# Shaping a minibinder against an Anderseniella DUF3305 protein

This site asks a binder to cover exposed leucine, valine and methionine side chains while accommodating the acidic and basic groups scattered among them. The target is a DUF3305 domain-containing protein from an unclassified Anderseniella, and the binder is a 63-residue, four-helix miniprotein. All structures and outcomes here were computed, and none has been tested by experiment.

Target sequence: MSEGNSIHLSLVYERMASSHPWLDWEWSVRGMMPVADADINSAPRLLERSDQAVRWLGEPSRLDLHRTDLDAYVYNLTSPQPSVYTVAHELDDPVADGLIWKTHLVTMSSYEAEEYMSGDDALIGKLVMQDDVREWLEAFVALHYKDSTFKKRRRDKLDTEEYKFGQESLLELRRRMLASGKPEGELH

Starting binder: SEEARIEILARIMAYMIQNGMNEDIFRLIFSLTDEQLEGVNDYLANMPDPEDREAFRRWLAAQ

Here is the predicted structure of the unmutated complex.
Amino acid sequence: MSEGNSIHLSLVYERMASSHPWLDWEWSVRGMMPVADADINSAPRLLERSDQAVRWLGEPSRLDLHRTDLDAYVYNLTSPQPSVYTVAHELDDPVADGLIWKTHLVTMSSYEAEEYMSGDDALIGKLVMQDDVREWLEAFVALHYKDSTFKKRRRDKLDTEEYKFGQESLLELRRRMLASGKPEGELH
Amino acid sequence: SEEARIEILARIMAYMIQNGMNEDIFRLIFSLTDEQLEGVNDYLANMPDPEDREAFRRWLAAQ
Repeated sequence: MSEGNSIHLSLVYERMASSHPWLDWEWSVRGMMPVADADINSAPRLLERSDQAVRWLGEPSRLDLHRTDLDAYVYNLTSPQPSVYTVAHELDDPVADGLIWKTHLVTMSSYEAEEYMSGDDALIGKLVMQDDVREWLEAFVALHYKDSTFKKRRRDKLDTEEYKFGQESLLELRRRMLASGKPEGELH
Repeated sequence: SEEARIEILARIMAYMIQNGMNEDIFRLIFSLTDEQLEGVNDYLANMPDPEDREAFRRWLAAQ
């Protein structure tokens, strides 16, 4: 059952002066960078310091794909803005001259990330999925789409009729739905 | 390649059909170009596994 499907990456953490008068700082996750095999044990490091912001590269983390999460991945891929979700936990002591976050989780499953959103102690990131990451996730789903074994038992009773000429196509369906004034179809 | 992309999209749609994910299917349908949607349709209609072909036919007929 193991999938050897993972990549290594590091998150870009940013600290900015808060716009709120009694808070000193605001933190965010601004991006992610792939990590070469030679660098997978690198320490966090300062990337940039300016008058407006300080940025760090966090320690390398793994983004894993799991066959048990296909529902979550498909939900993510079909959302208006497919995203990579991140969770960081606050360190006891700053590292790399001011970074207070340790990467805990990087995931393509919004459901997995939601387990952490009720807490006050986590920094949650949501990053637009880059094209190469999206293609990787899509290929993973396409490769494993028939591996969901708990649903196969119902198919033993499916009608095995061959595809028949003359059935409405997907394009014709879309056109019919647009003509009816319901372009989103069966919205929530 | 575009043909490879169409295969991937078709398999994602096949997954969604098998799992009753209708909202997501329609999001995909409305996001695709005419060419992509035609390619996905042709792929689904001609998938090697007859259960996949039948699932697509039944889903489409129910719409």

Each step changed the parent, meaning the best design up to that point, and was judged against it.

## D52E

The way I see it, D52E was a predicted loss for binding. Asp52, in binder helix 4, had formed a salt bridge with target Lys146, whereas glutamate only grazed Lys146 and Tyr145. The charge was the same, so the extra methylene probably put the carboxylate out of position.

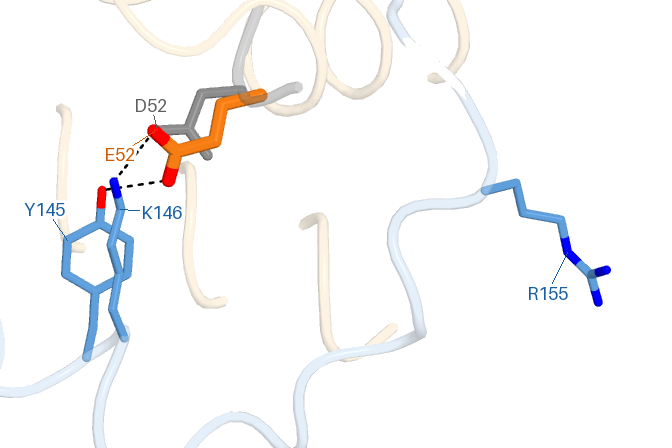
D52E near target Tyr145, Lys146 and Arg155, with the old side chain gray, the new one orange and target residues blue. Here and below, any dashes link polar atoms that lie close in one sampled model; the text follows the consensus of the predictions, so the two can differ.

## F30I

According to the structural model, F30I decreased binding. Phe30, in helix 2, had lain against target Arg174, Met177, Leu178 and Glu184, and isoleucine reached only Met177. Binder Asp34 also lost its packing on target Leu171, and binder Arg57 and Leu60 loosened from target Gln167. A short, branched side chain apparently could not cover what the ring had.

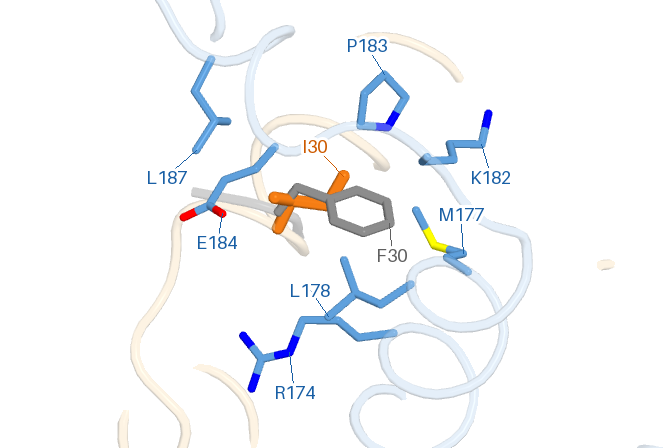
F30I with target Arg174, Met177, Leu178 and Glu184.

## V40H/E54S

Predicted binding after V40H/E54S was far worse than the parent's, and no reliable pose emerged. Val40, in helix 3, had only brushed target Leu170. Glu54, in helix 4, had sat near the like charges of target Asp159 and Glu161, packing on the former. Any relief from that repulsion was evidently not enough, but the effects of the two changes could not be separated.

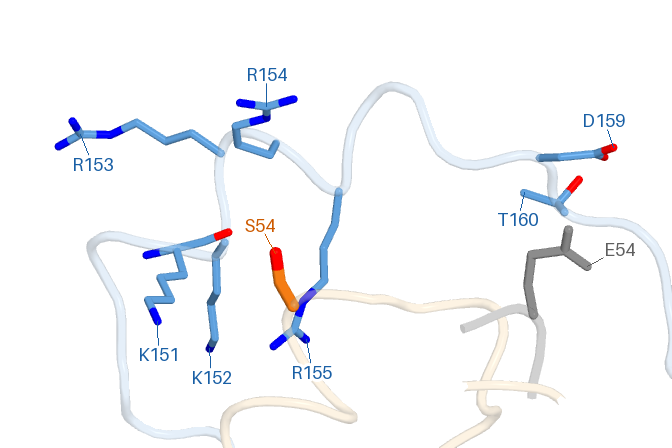
E54S laid onto the parent's pose, near target Arg153, Arg155 and Asp159.

## Q18R

With Q18R, predicted binding weakened sharply, and the binder could no longer be placed with confidence. Gln18, in helix 1, had made only glancing contact with target Tyr145, too little to explain the loss. A longer, positive side chain may have been hard to accommodate there.

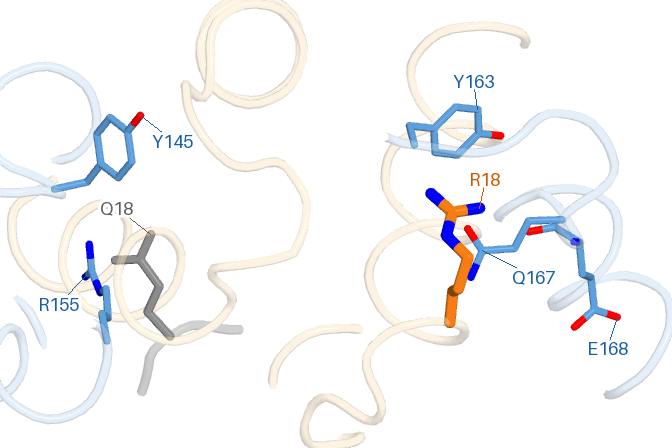
Q18R laid onto the parent's pose, near target Tyr145, Arg155 and Glu168.

## Y15F

The Y15F form was predicted to grip the target far less tightly and had no dependable pose. Tyr15, in helix 1, had packed against target Leu70, Asp71, Val74 and Tyr145 while hydrogen bonding to both the side chain and backbone of Asp71. Phenylalanine lacks only the hydroxyl, which suggested that this polar anchor was crucial.

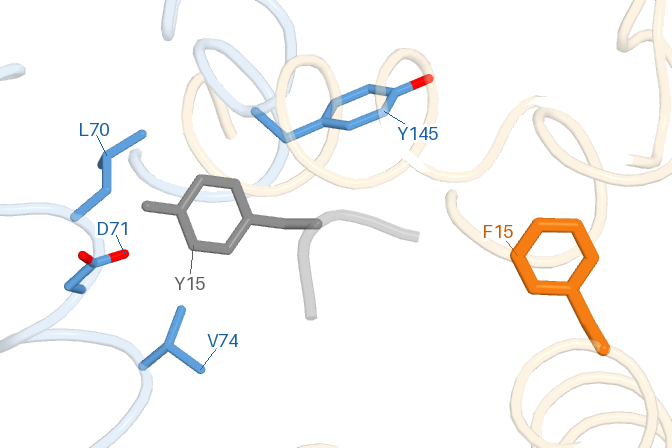
Y15F laid onto the parent's pose, among target Leu70, Asp71, Val74 and Tyr145.

## N19H/T33S

As I read it, N19H/T33S was a predicted gain for binding. Position 19, in helix 1, skimmed target Asp71 both before and after, as loop position 33 did target Arg174. These contacts did not explain the gain, and neither change could be credited alone. Both were carried into the new parent.

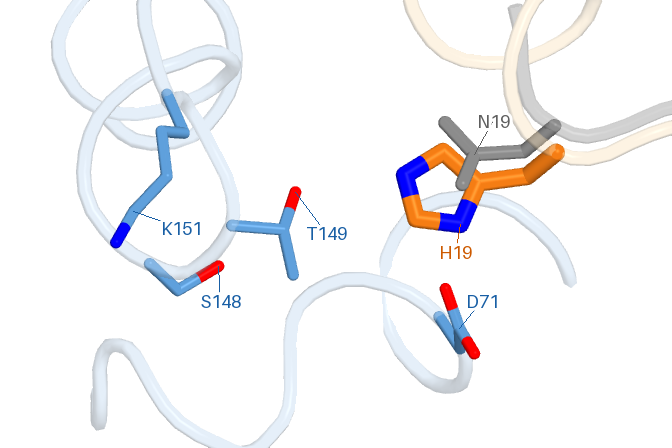
N19H near target Asp71, Ser148, Thr149 and Lys151.

## I12V

In the structural model, I12V greatly decreased binding. Ile12, in helix 1, had packed on target Glu138 and Val141, while valine made only faint contact with Val74 and Val141. The pose shifted, separating binder Ile8 from target Ala142 and costing binder Asp24 its hydrogen bond and packing with target Thr78. A single extra carbon seemed to help seat the whole helix.

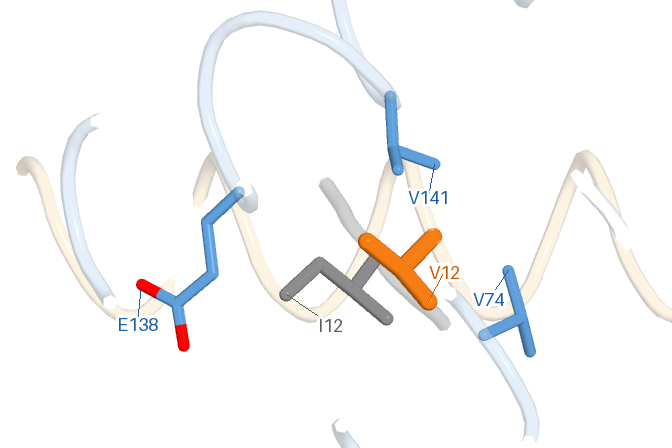
I12V with target Val74, Glu138 and Val141.

## D24P/F30M

Computed binding after D24P/F30M fell far below the parent's, with no trustworthy pose. In helix 2, Asp24 had hydrogen bonded to and packed on target Thr78, and Phe30 had covered the patch around target Met177. Proline cannot make that side-chain bond and can distort a helix, while methionine lacks the ring's broad face. Either or both could have been responsible.

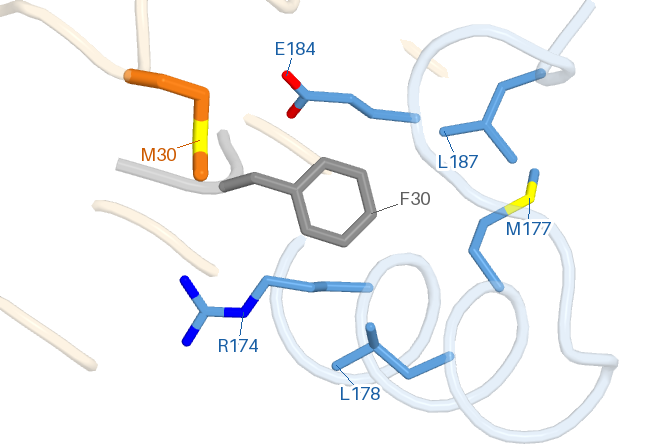
F30M laid onto the parent's pose, near target Arg174, Met177, Leu178 and Glu184.

## R11V/R27T

With R11V/R27T, modelled binding dropped steeply. Valine at position 11 in helix 1 kept the arginine's packing on target Ala142 and Tyr145, but threonine at position 27 in helix 2 scarcely reached target Thr78, on which Arg27 had rested. Binder Leu28 picked up contact with Thr78, while binder Ile8 lost target Ala142 and binder Ile12 lost target Glu138 and Val141. The shorter, beta-branched residues may have unsettled the helices, though neither was tested alone.

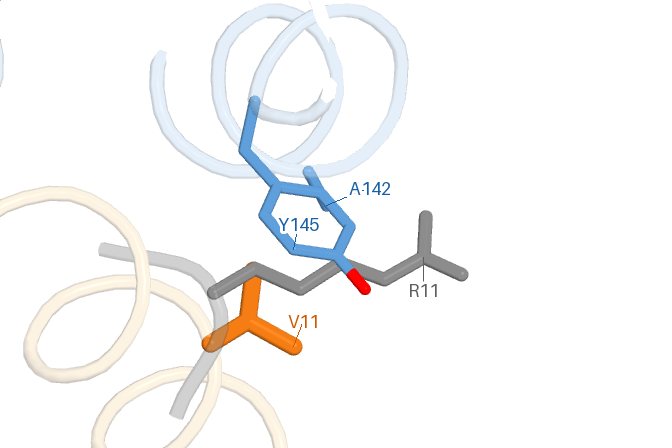
R11V with target Ala142 and Tyr145.

## D24N

The D24N form was predicted to hold the target much more tightly, and it became the parent. Asparagine kept the aspartate's hydrogen bond and packing with target Thr78, so the contacts alone did not account for the gain. A plausible reason is that a neutral amide costs less than a carboxylate to pull out of water beside an uncharged partner.

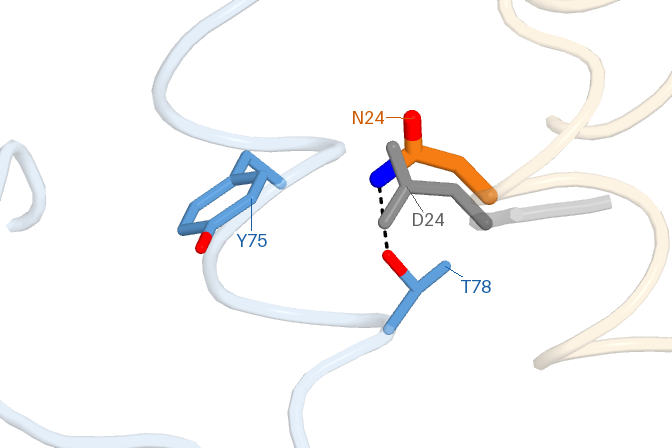
D24N beside target Tyr75 and Thr78.

## N22Q

To my eye, N22Q was a non-event for predicted binding. Neither amide at this helix 2 position made lasting contact with the target, so the added length probably had little to act on. Asn22 stayed.

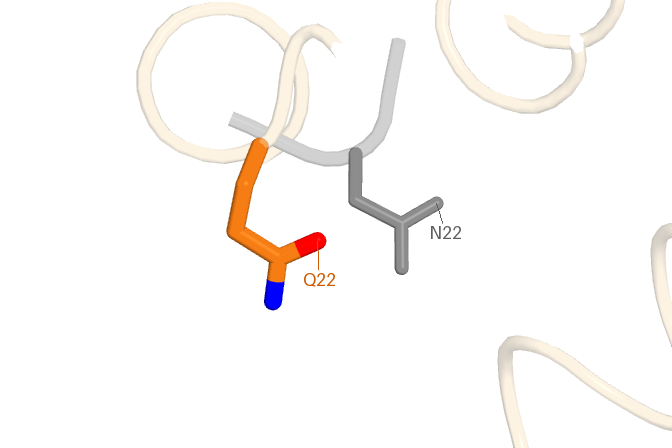
N22Q, with no target residue close enough to be drawn.

## N41H

According to the model, N41H left binding about the same. Like asparagine, histidine at this helix 3 position packed on target Ser169 and Leu170 and hydrogen bonded to the Leu170 backbone, although binder Phe30 lost contact with target Met177. Either polar side chain seemed able to do the job, and the parent kept Asn41.

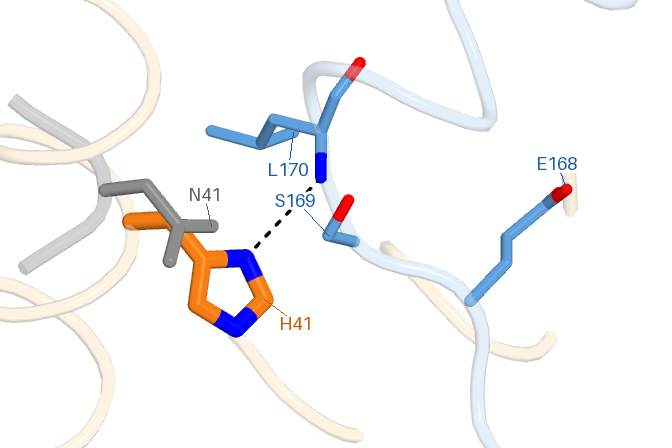
N41H with target Glu168, Ser169 and Leu170.

## I8S

Predicted binding after I8S was better than the parent's, and the change was kept. Ile8, in helix 1, had packed on target Glu138 and Ala142, and serine retained only Glu138. Reduced contact did not itself explain a gain, but a small polar group may suit the neighboring carboxylate better than a bulky hydrocarbon.

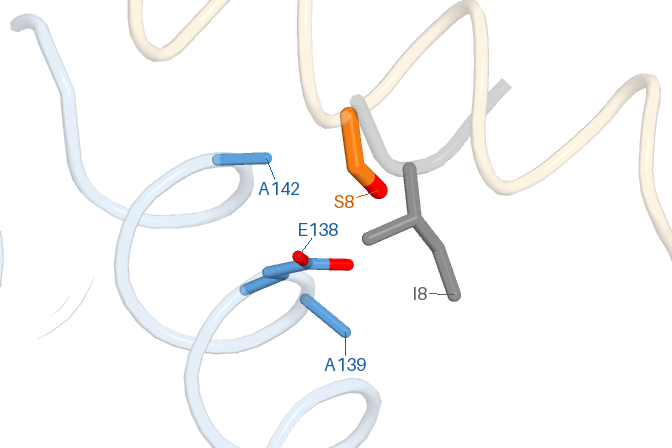
I8S near target Glu138, Ala139 and Ala142.

## R53F

With R53F, computed binding weakened greatly, and the complex had no convincing pose. Arg53, in helix 4, had made no persistent target contact, so no lost interaction explained this. Trading a charge for an aromatic ring may have disturbed the binder itself or its longer-range attraction to the target.

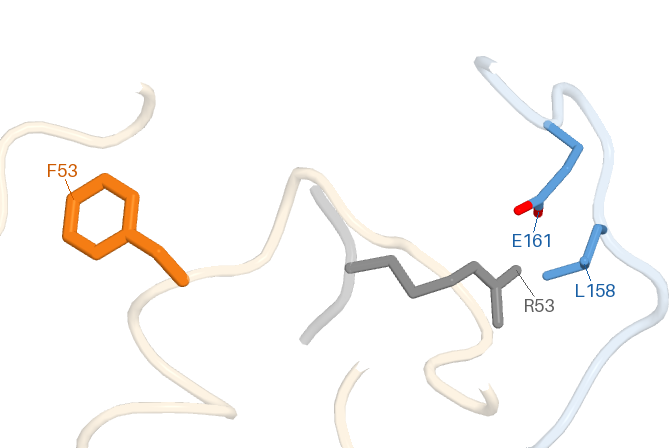
R53F laid onto the parent's pose, near target Leu158 and Glu161.

## Y15L/E51S

The Y15L/E51S form was expected to grip far less tightly, and its placement was uncertain. Leucine removed both the ring of Tyr15 and the hydroxyl that bonded to target Asp71. Serine removed the packing and salt bridge between Glu51, in helix 4, and target Arg153. Given Y15F, losing the tyrosine could have been enough, leaving the cost of E51S unknown.

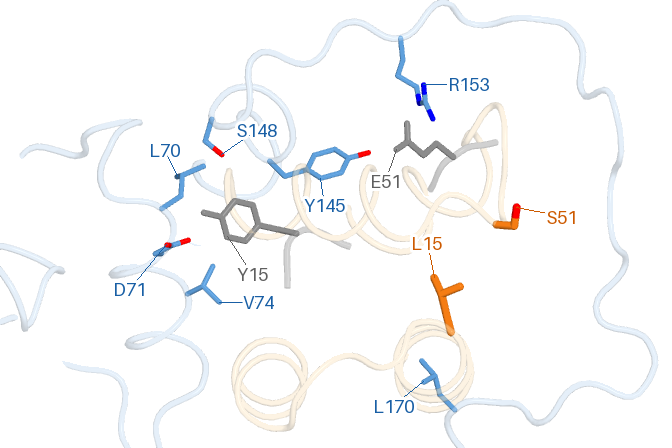
Y15L/E51S laid onto the parent's pose, with target Leu70, Asp71, Val74, Tyr145 and Arg153.

## The resulting design

The best design carried I8S/N19H/D24N/T33S. It was predicted to bind far better than the start, through a confidently modelled interface.

Final binder: SEEARIESLARIMAYMIQHGMNENIFRLIFSLSDEQLEGVNDYLANMPDPEDREAFRRWLAAQ

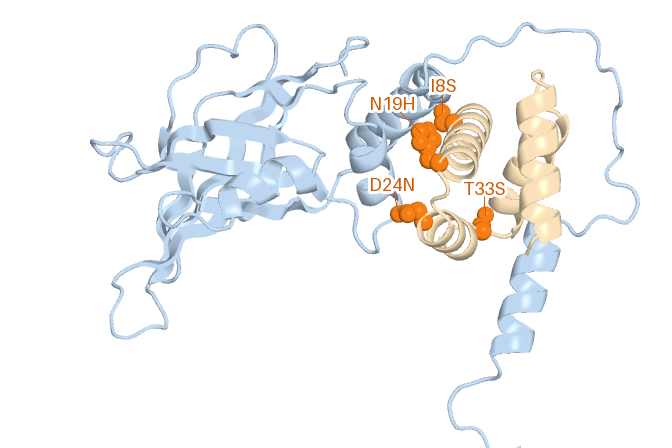
The final complex, with the target pale blue, the binder pale orange and side chains that differ from the start as orange spheres.

## What this target wants

The predictions favored a closely fitted helix 1, with binder Tyr15 offering its hydroxyl to target Asp71 and Ile12 filling the space against target Glu138 and Val141. In helix 2, they favored the ring of Phe30 over target Arg174, Met177 and Leu178, and a neutral amide at position 24 bonding to target Thr78. Binder Asp52 suited target Lys146 better than glutamate did, and serine suited position 8 better than isoleucine. His19 and Ser33 were supported only as a pair.

Binder Leu37 against target Leu170 and Leu171, and the salt bridge from binder Asp34 to target Arg174, also formed part of the modelled interface but were never varied. Position 41 accepted asparagine or histidine against the target Leu170 backbone, and position 22 accepted either amide.

The predictions argued against shrinking Ile12 or Phe30, removing the Tyr15 hydroxyl, or replacing Arg11 and Arg27 together with short, branched residues. They also disfavored arginine at 18 and phenylalanine at 53, so a position with little target contact was not necessarily free to change.